# Substitutions in a minibinder against a LuxR family regulator

The binder covers a mixed surface of helices, strands and loops on a LuxR family transcriptional regulator from Bacteroidota, where hydrophobic side chains lie among charged and polar ones. All structures and outcomes here reflect a computed view of the interface, with nothing measured at the bench.

Target sequence: MSKIHILIVEDDPFIAEDIREALTNIDYQVVGIAHTKIEAINLLEQTSPDIVLLDINLGDNLDGILIAEAINSDFQIPFLYLTSYSNKEIIDKVKHTLPMGYIVKPFDEADLFSAIEIAVSNYYKFNKTEALHLELINNTISNTITQKEFDILKDIYQGSTNNQMAETHFVSINTIKTHIKSIYEKLDVHSRSEVIIKLKTITNS

Starting 80-residue minibinder: MIMPKRSALNIMLVSFSGPFYENTEEKPDEVLEIFDEMLKEEDEYVDADEVLEELKEKLGDDAEERYDTFEDVVDEYEDL

A model of the two together, with the target as the first chain:
Amino acid sequence: MSKIHILIVEDDPFIAEDIREALTNIDYQVVGIAHTKIEAINLLEQTSPDIVLLDINLGDNLDGILIAEAINSDFQIPFLYLTSYSNKEIIDKVKHTLPMGYIVKPFDEADLFSAIEIAVSNYYKFNKTEALHLELINNTISNTITQKEFDILKDIYQGSTNNQMAETHFVSINTIKTHIKSIYEKLDVHSRSEVIIKLKTITNS
Amino acid sequence: MIMPKRSALNIMLVSFSGPFYENTEEKPDEVLEIFDEMLKEEDEYVDADEVLEELKEKLGDDAEERYDTFEDVVDEYEDL
């Protein structure tokens, strides 16, 4: 079973543990917790995360920006900023680092789930390099994806919303959700981000 | 849907991010203005449908994909 691998970068160990527990409850895998910039860089090298949750105010000196710049230059994976206060001035200072989004503390499991799912989907919408092939996908599963399901799967991989898919395929949103649930069962995944990461793995192999 | 204001703010930020970091001159200032206004209000709960309508009024037709994203995320939030 392929879970989304998450690195947490947060200097407060109680907040970091709360985040780890919440992510685990919603079926993500925390592959590391860094409390300092040096720990974060080391863990980025050691654990190959799929996404980073990054406190903007690490150590009260905005080391989060420096970590984000390293991610962009050396690792090229999506990240989300966590912030205790969010206003226009803070976001203006950090938006050049190209985060996939921002989460204002305090947050719950649903906030984390929504942010991570959209961040992964949007990241690969802008950064994908290979087309999907139905044959390659069906070689990995026993209950195969139909052509109609493959058309939906391509839209998911391209970052289409449920509304866009409903319009494209001339069906209701509920019909799209039903197709998506069938696709998830066949691929043995539980979320949109897991679909995207699994398809990326299949196409890069 | 009625949800904690904090959660609606987070959904709004994640739904309207992404395009900022590529080549885009989308309307980040308008989203941030709505964000700042919501932060100043005393209400602890908001109707996500009303937040979306305010976003549509301020951002116009050019952000249709972001409105769809916002709706998808609200639907997923409700299912959790």

Binder helix 1 lies along target residues Y102 to P106 and reaches D111, A115 and I118. Helix 2 sits near target K88 and I91, while helix 4 meets the A110 to I118 stretch and the region around T161. Each variant is compared with the working design, the best so far, which is initially the starting sequence.

(1) N10W, in helix 1, comes out behind in the prediction. Binder N10 rests against target I103 and V104 and hydrogen-bonds to the V104 backbone. The variant cannot be placed reliably, but a bulky indole is probably a poor substitute for a small amide so close to the strand.

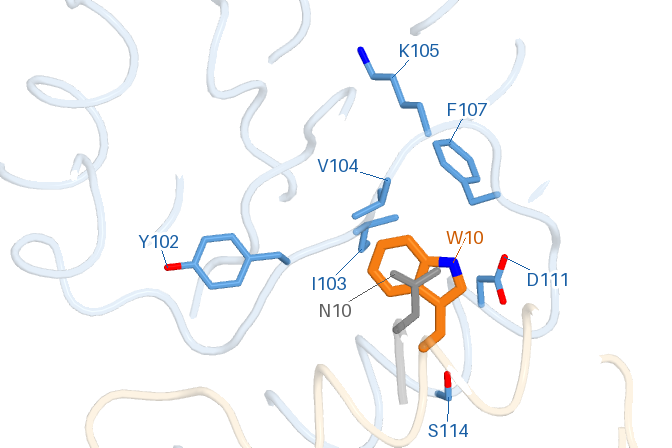
N10W near target I103, V104 and D111, with the old side chain in gray, the new one in orange and target residues in blue. Each close-up shows one of several predicted models, with close polar atoms joined by dashes; the discussion ignores those that don't recur across predictions.

(2) V14I leaves the prediction about level and is not kept. Binder V14, in helix 1, contacts target A115 and I118. Isoleucine preserves its branched, hydrophobic character, which may explain the tie, although the variant's position on the target is uncertain.

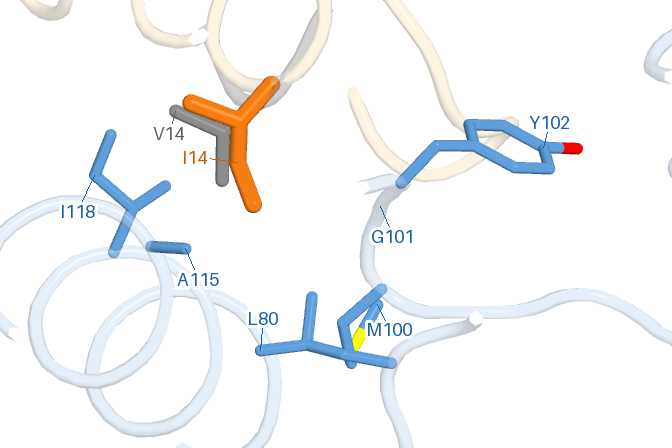
V14I with target Y102, A115 and I118.

(3) With L32E, the design falls behind. Binder L32, in helix 2, lies against target K88 and I91. Glutamate could in principle pair with the lysine, but losing a nonpolar partner for I91 may matter more. No dependable pose is available to check this.

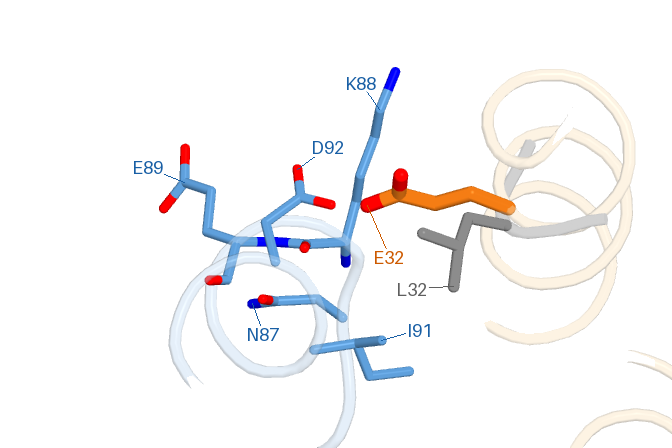
L32E, laid onto the earlier design's pose, near target K88, I91 and D92.

(4) L80I comes out roughly even, so leucine stays. This last residue of the binder touches target A110 and F113. Its isomer plausibly offers similar hydrophobic surface, though the modelled complex is too uncertain to assign new contacts.

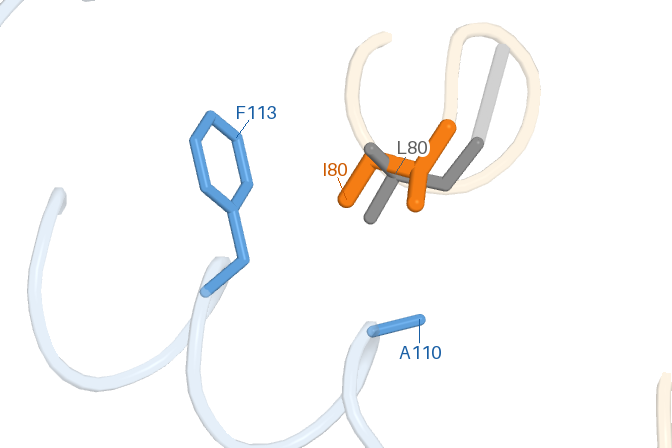
L80I beside target A110 and F113.

(5) S7D ranks behind the working design, still the starting sequence. Binder S7, in helix 1, hydrogen-bonds to target D111. The variant has no trustworthy pose, but replacing a hydroxyl donor with a negative charge near target D108 and D111 would be expected to cause repulsion.

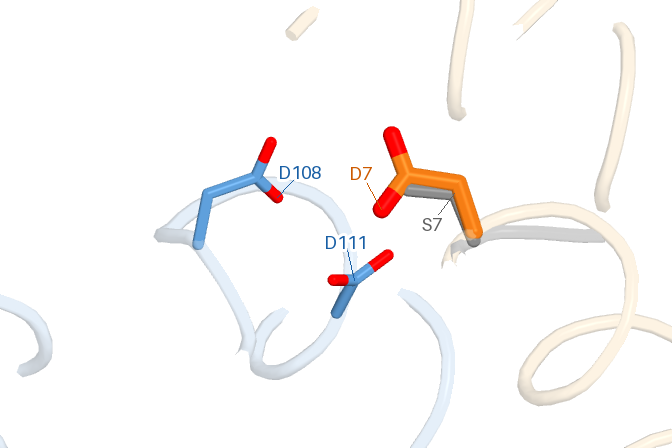
S7D with target D108 and D111.

(6) I11L comes out far ahead in the prediction and becomes the working design. Binder I11, in helix 1, has no consistent target contact, and L11 only grazes target S114, which hardly explains so large a gain. Nearby, binder S7 and N10 gain hydrogen bonds to target D108 and D111, respectively, and binder L9 meets target V104. Binder L32 and F35 lose their respective contacts with I91 and V104. Leucine suits helices better than isoleucine and may help seat helix 1.

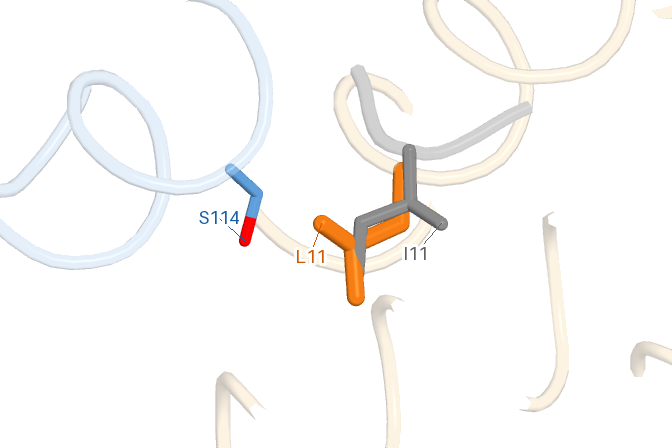
I11L next to target S114.

(7) F35Y drops the design far behind. In helix 2, binder F35 now rests on target Y85, whereas Y35 meets S86 instead. Binder L9 also loses target V104, and binder S7 its bond to D108. Accommodating the added hydroxyl may displace the ring and disturb neighbouring packing.

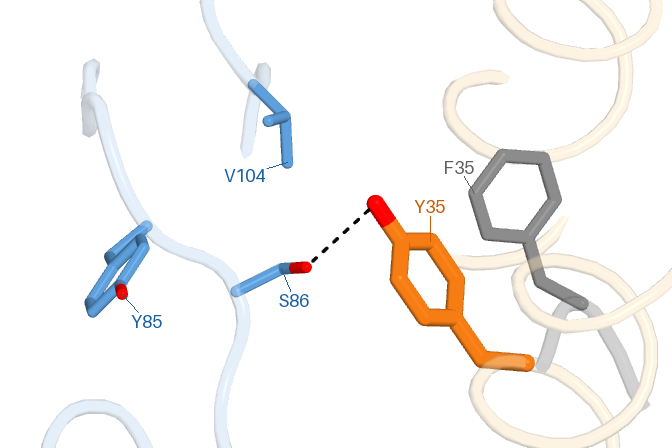
F35Y among target Y85, S86 and V104.

(8) D29R finishes about level and is not carried forward. Binder D29, in helix 2, sits near the likewise negative target D92, and arginine turns that pairing into a salt bridge. Other contacts are traded: binder R6 pairs with target D111, while binder D68 and T69 lose packing against N163 and I118, respectively. The gains and losses may cancel.

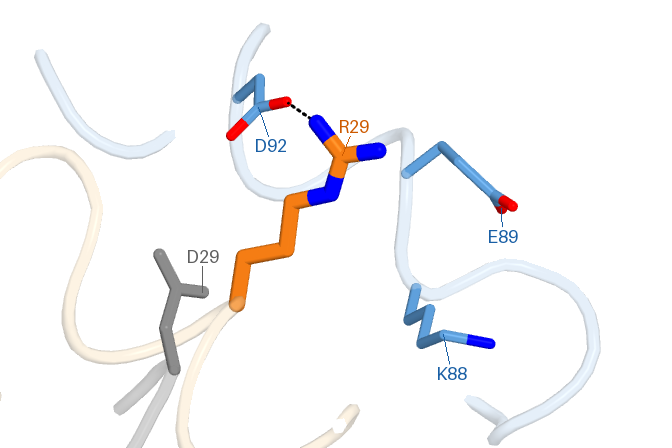
D29R with target K88, E89 and D92.

(9) The prediction puts L9I behind. Binder L9, in helix 1, touches both target Y85 and V104, while isoleucine holds no lasting contact. Binder N10 also loses its packing against target D111. Branching closer to the backbone probably gives the side chain the wrong shape to reach this patch.

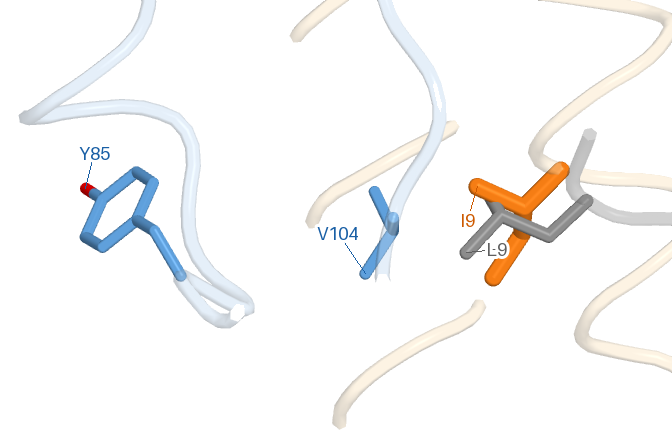
L9I near target Y85 and V104.

(10) D36E makes little difference to the ranking, and aspartate is retained. Binder D36, in helix 2, hydrogen-bonds to target Y85, but the longer glutamate finds no regular partner. Either that bond contributes little, or a new salt bridge between binder D72 and target R192 compensates.

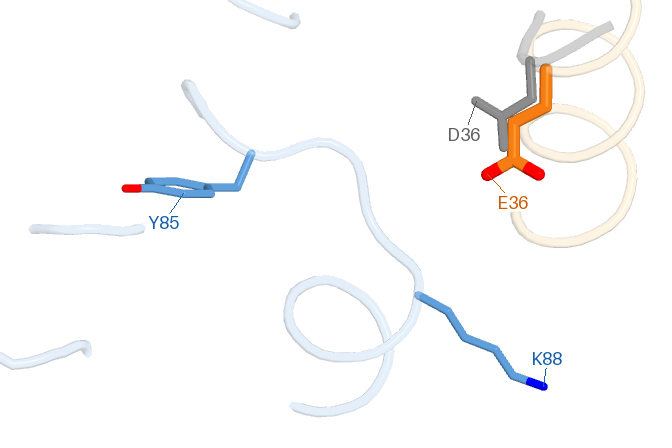
D36E with target Y85 and K88.

(11) N10I lands far behind in the prediction. In the working design, binder N10 hydrogen-bonds to both target D111 and the V104 backbone. Isoleucine still touches D111, but its side chain can form neither bond. The binder shifts, with its L9 leaving target V104 and its S17 leaving Y102. Together with N10W, this suggests that the amide helps position helix 1.

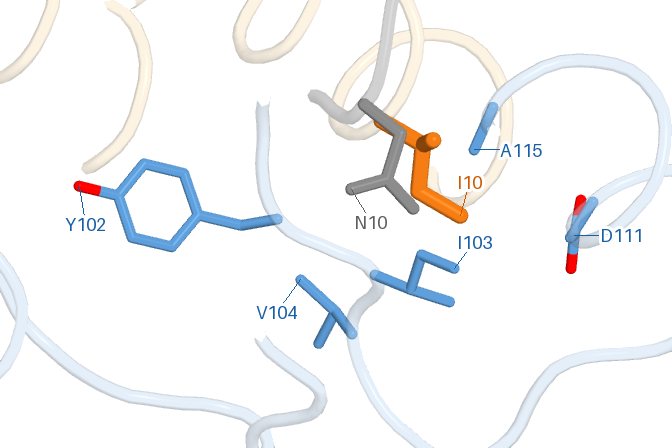
N10I, with the old binder laid onto the new pose, near target I103, V104 and D111.

(12) E76L moves ahead, making I11L+E76L the working design. Binder E76, in helix 4, only brushes target F113, whereas leucine settles against F113, S114 and I118. Covering this largely hydrophobic patch with a nonpolar side chain probably outweighs losses elsewhere, including the salt bridge from binder E65 to target K125.

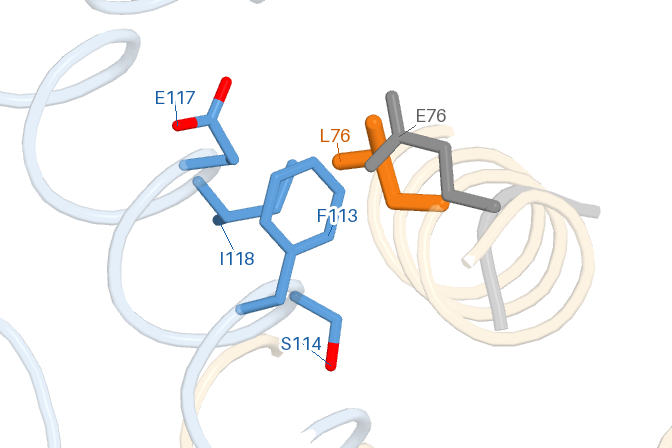
E76L with target F113, S114, E117 and I118.

(13) Y77I comes out far behind. Binder Y77, in helix 4, lies against target A110 and D111 and hydrogen-bonds to D108. Isoleucine retains only the A110 contact, and binder S7 also loses its bond to target D111. This acidic site appears to suit tyrosine's reach and hydroxyl, though the substitution cannot separate the two.

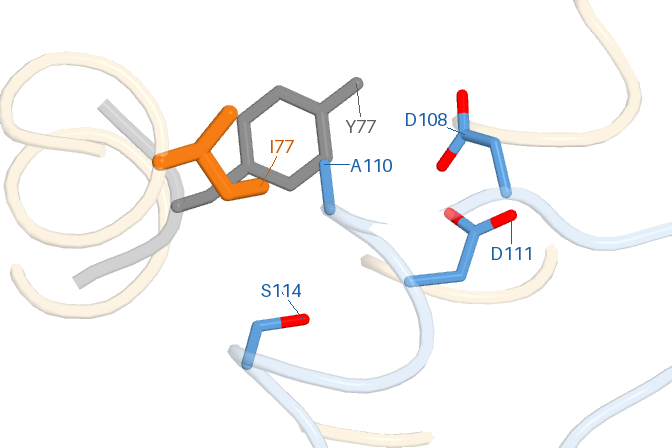
Y77I beside target D108, A110 and D111.

(14) P28D trails the working design. Binder P28, in helix 2, contacts target I91 and Y102, while aspartate keeps no stable contact. The salt bridge that binder D29 now makes with target K95 also disappears. A carboxylate is probably a poorer match for these hydrophobic partners than the proline ring.

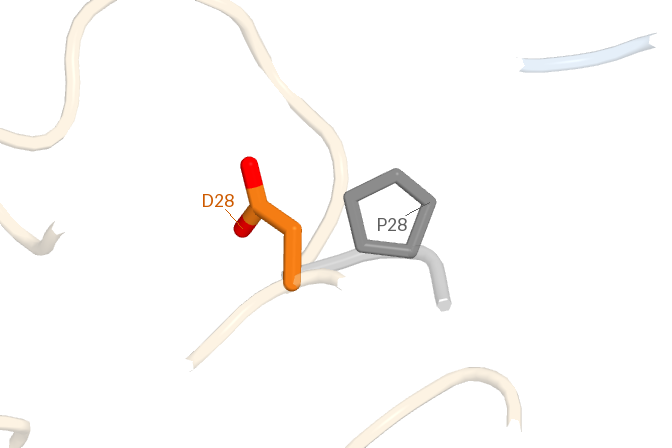
P28D, with the old binder laid onto the new pose and no target residue near enough to draw.

(15) V73A comes out ahead in the prediction and joins the working design. Binder V73, in helix 4, presses against target S114 and I118. Alanine keeps the I118 contact, and its backbone hydrogen-bonds to S114. Binder S7 regains a bond to target D108 that was lost with E76L, and both S7 and L11 now lie against target D111. The smaller side chain may let the helices approach more closely.

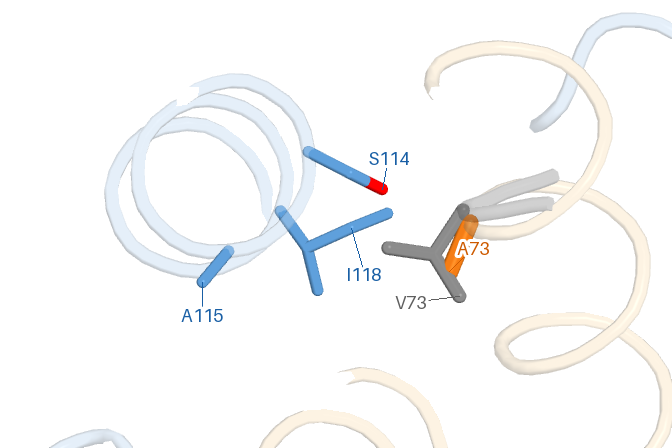
V73A with target S114, A115 and I118.

(16) P19M slips behind and is not kept. Binder P19, in the loop after helix 1, sits against target L98 and M100, whereas methionine has no persistent partner. Neighbouring binder residues S17 and F20 gain contacts, but S7, L9 and N10 lose packing. Proline's rigidity may hold the loop in a shape that supports helix 1.

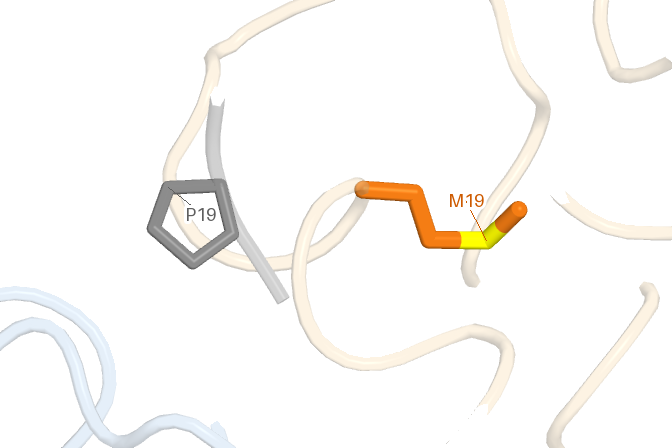
P19M, with the old binder laid onto the new pose and no target residue within drawing range.

The best design overall is I11L+V73A+E76L, which comes out far ahead of the start and has a confidently predicted interface.

Final sequence: MIMPKRSALNLMLVSFSGPFYENTEEKPDEVLEIFDEMLKEEDEYVDADEVLEELKEKLGDDAEERYDTFEDAVDLYEDL

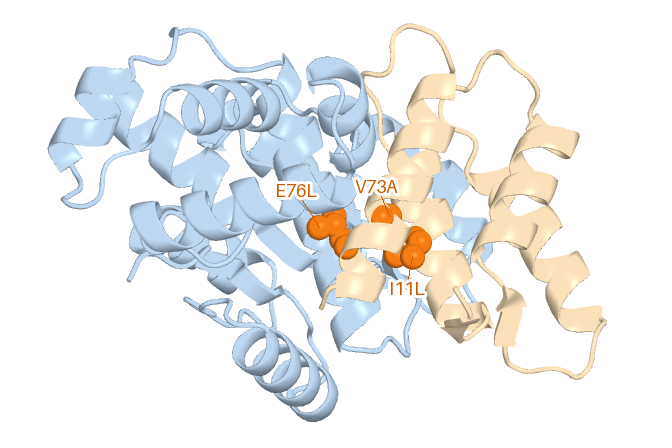
The whole final complex, with the target in pale blue, the binder in pale orange and the side chains changed by I11L+V73A+E76L as orange spheres.

The predictions favor a binder that combines hydrogen bonds around target D108, D111 and the V104 backbone with closely fitted nonpolar packing. The polar contacts call for uncharged donors: serine at binder position 7, asparagine at 10 and tyrosine at 77. Against the target helix bearing F113, S114 and I118, the favored binder residues are leucine at 11 and 76 and a small alanine at 73, with branched hydrophobic side chains at 14 and 80. Binder L9 and F35 cover target Y85, while P19, P28 and L32 supply nonpolar contact with target M100, I91 and K88, respectively.

The predictions disfavor acidic residues at binder positions 7, 28 and 32, hydrophobic replacements for N10, isoleucine at 77 and methionine at 19. Even modest changes of shape, such as isoleucine for leucine at 9 or 11 or an added hydroxyl at 35, rank lower, while a salt bridge to target D92 brings no clear predicted benefit.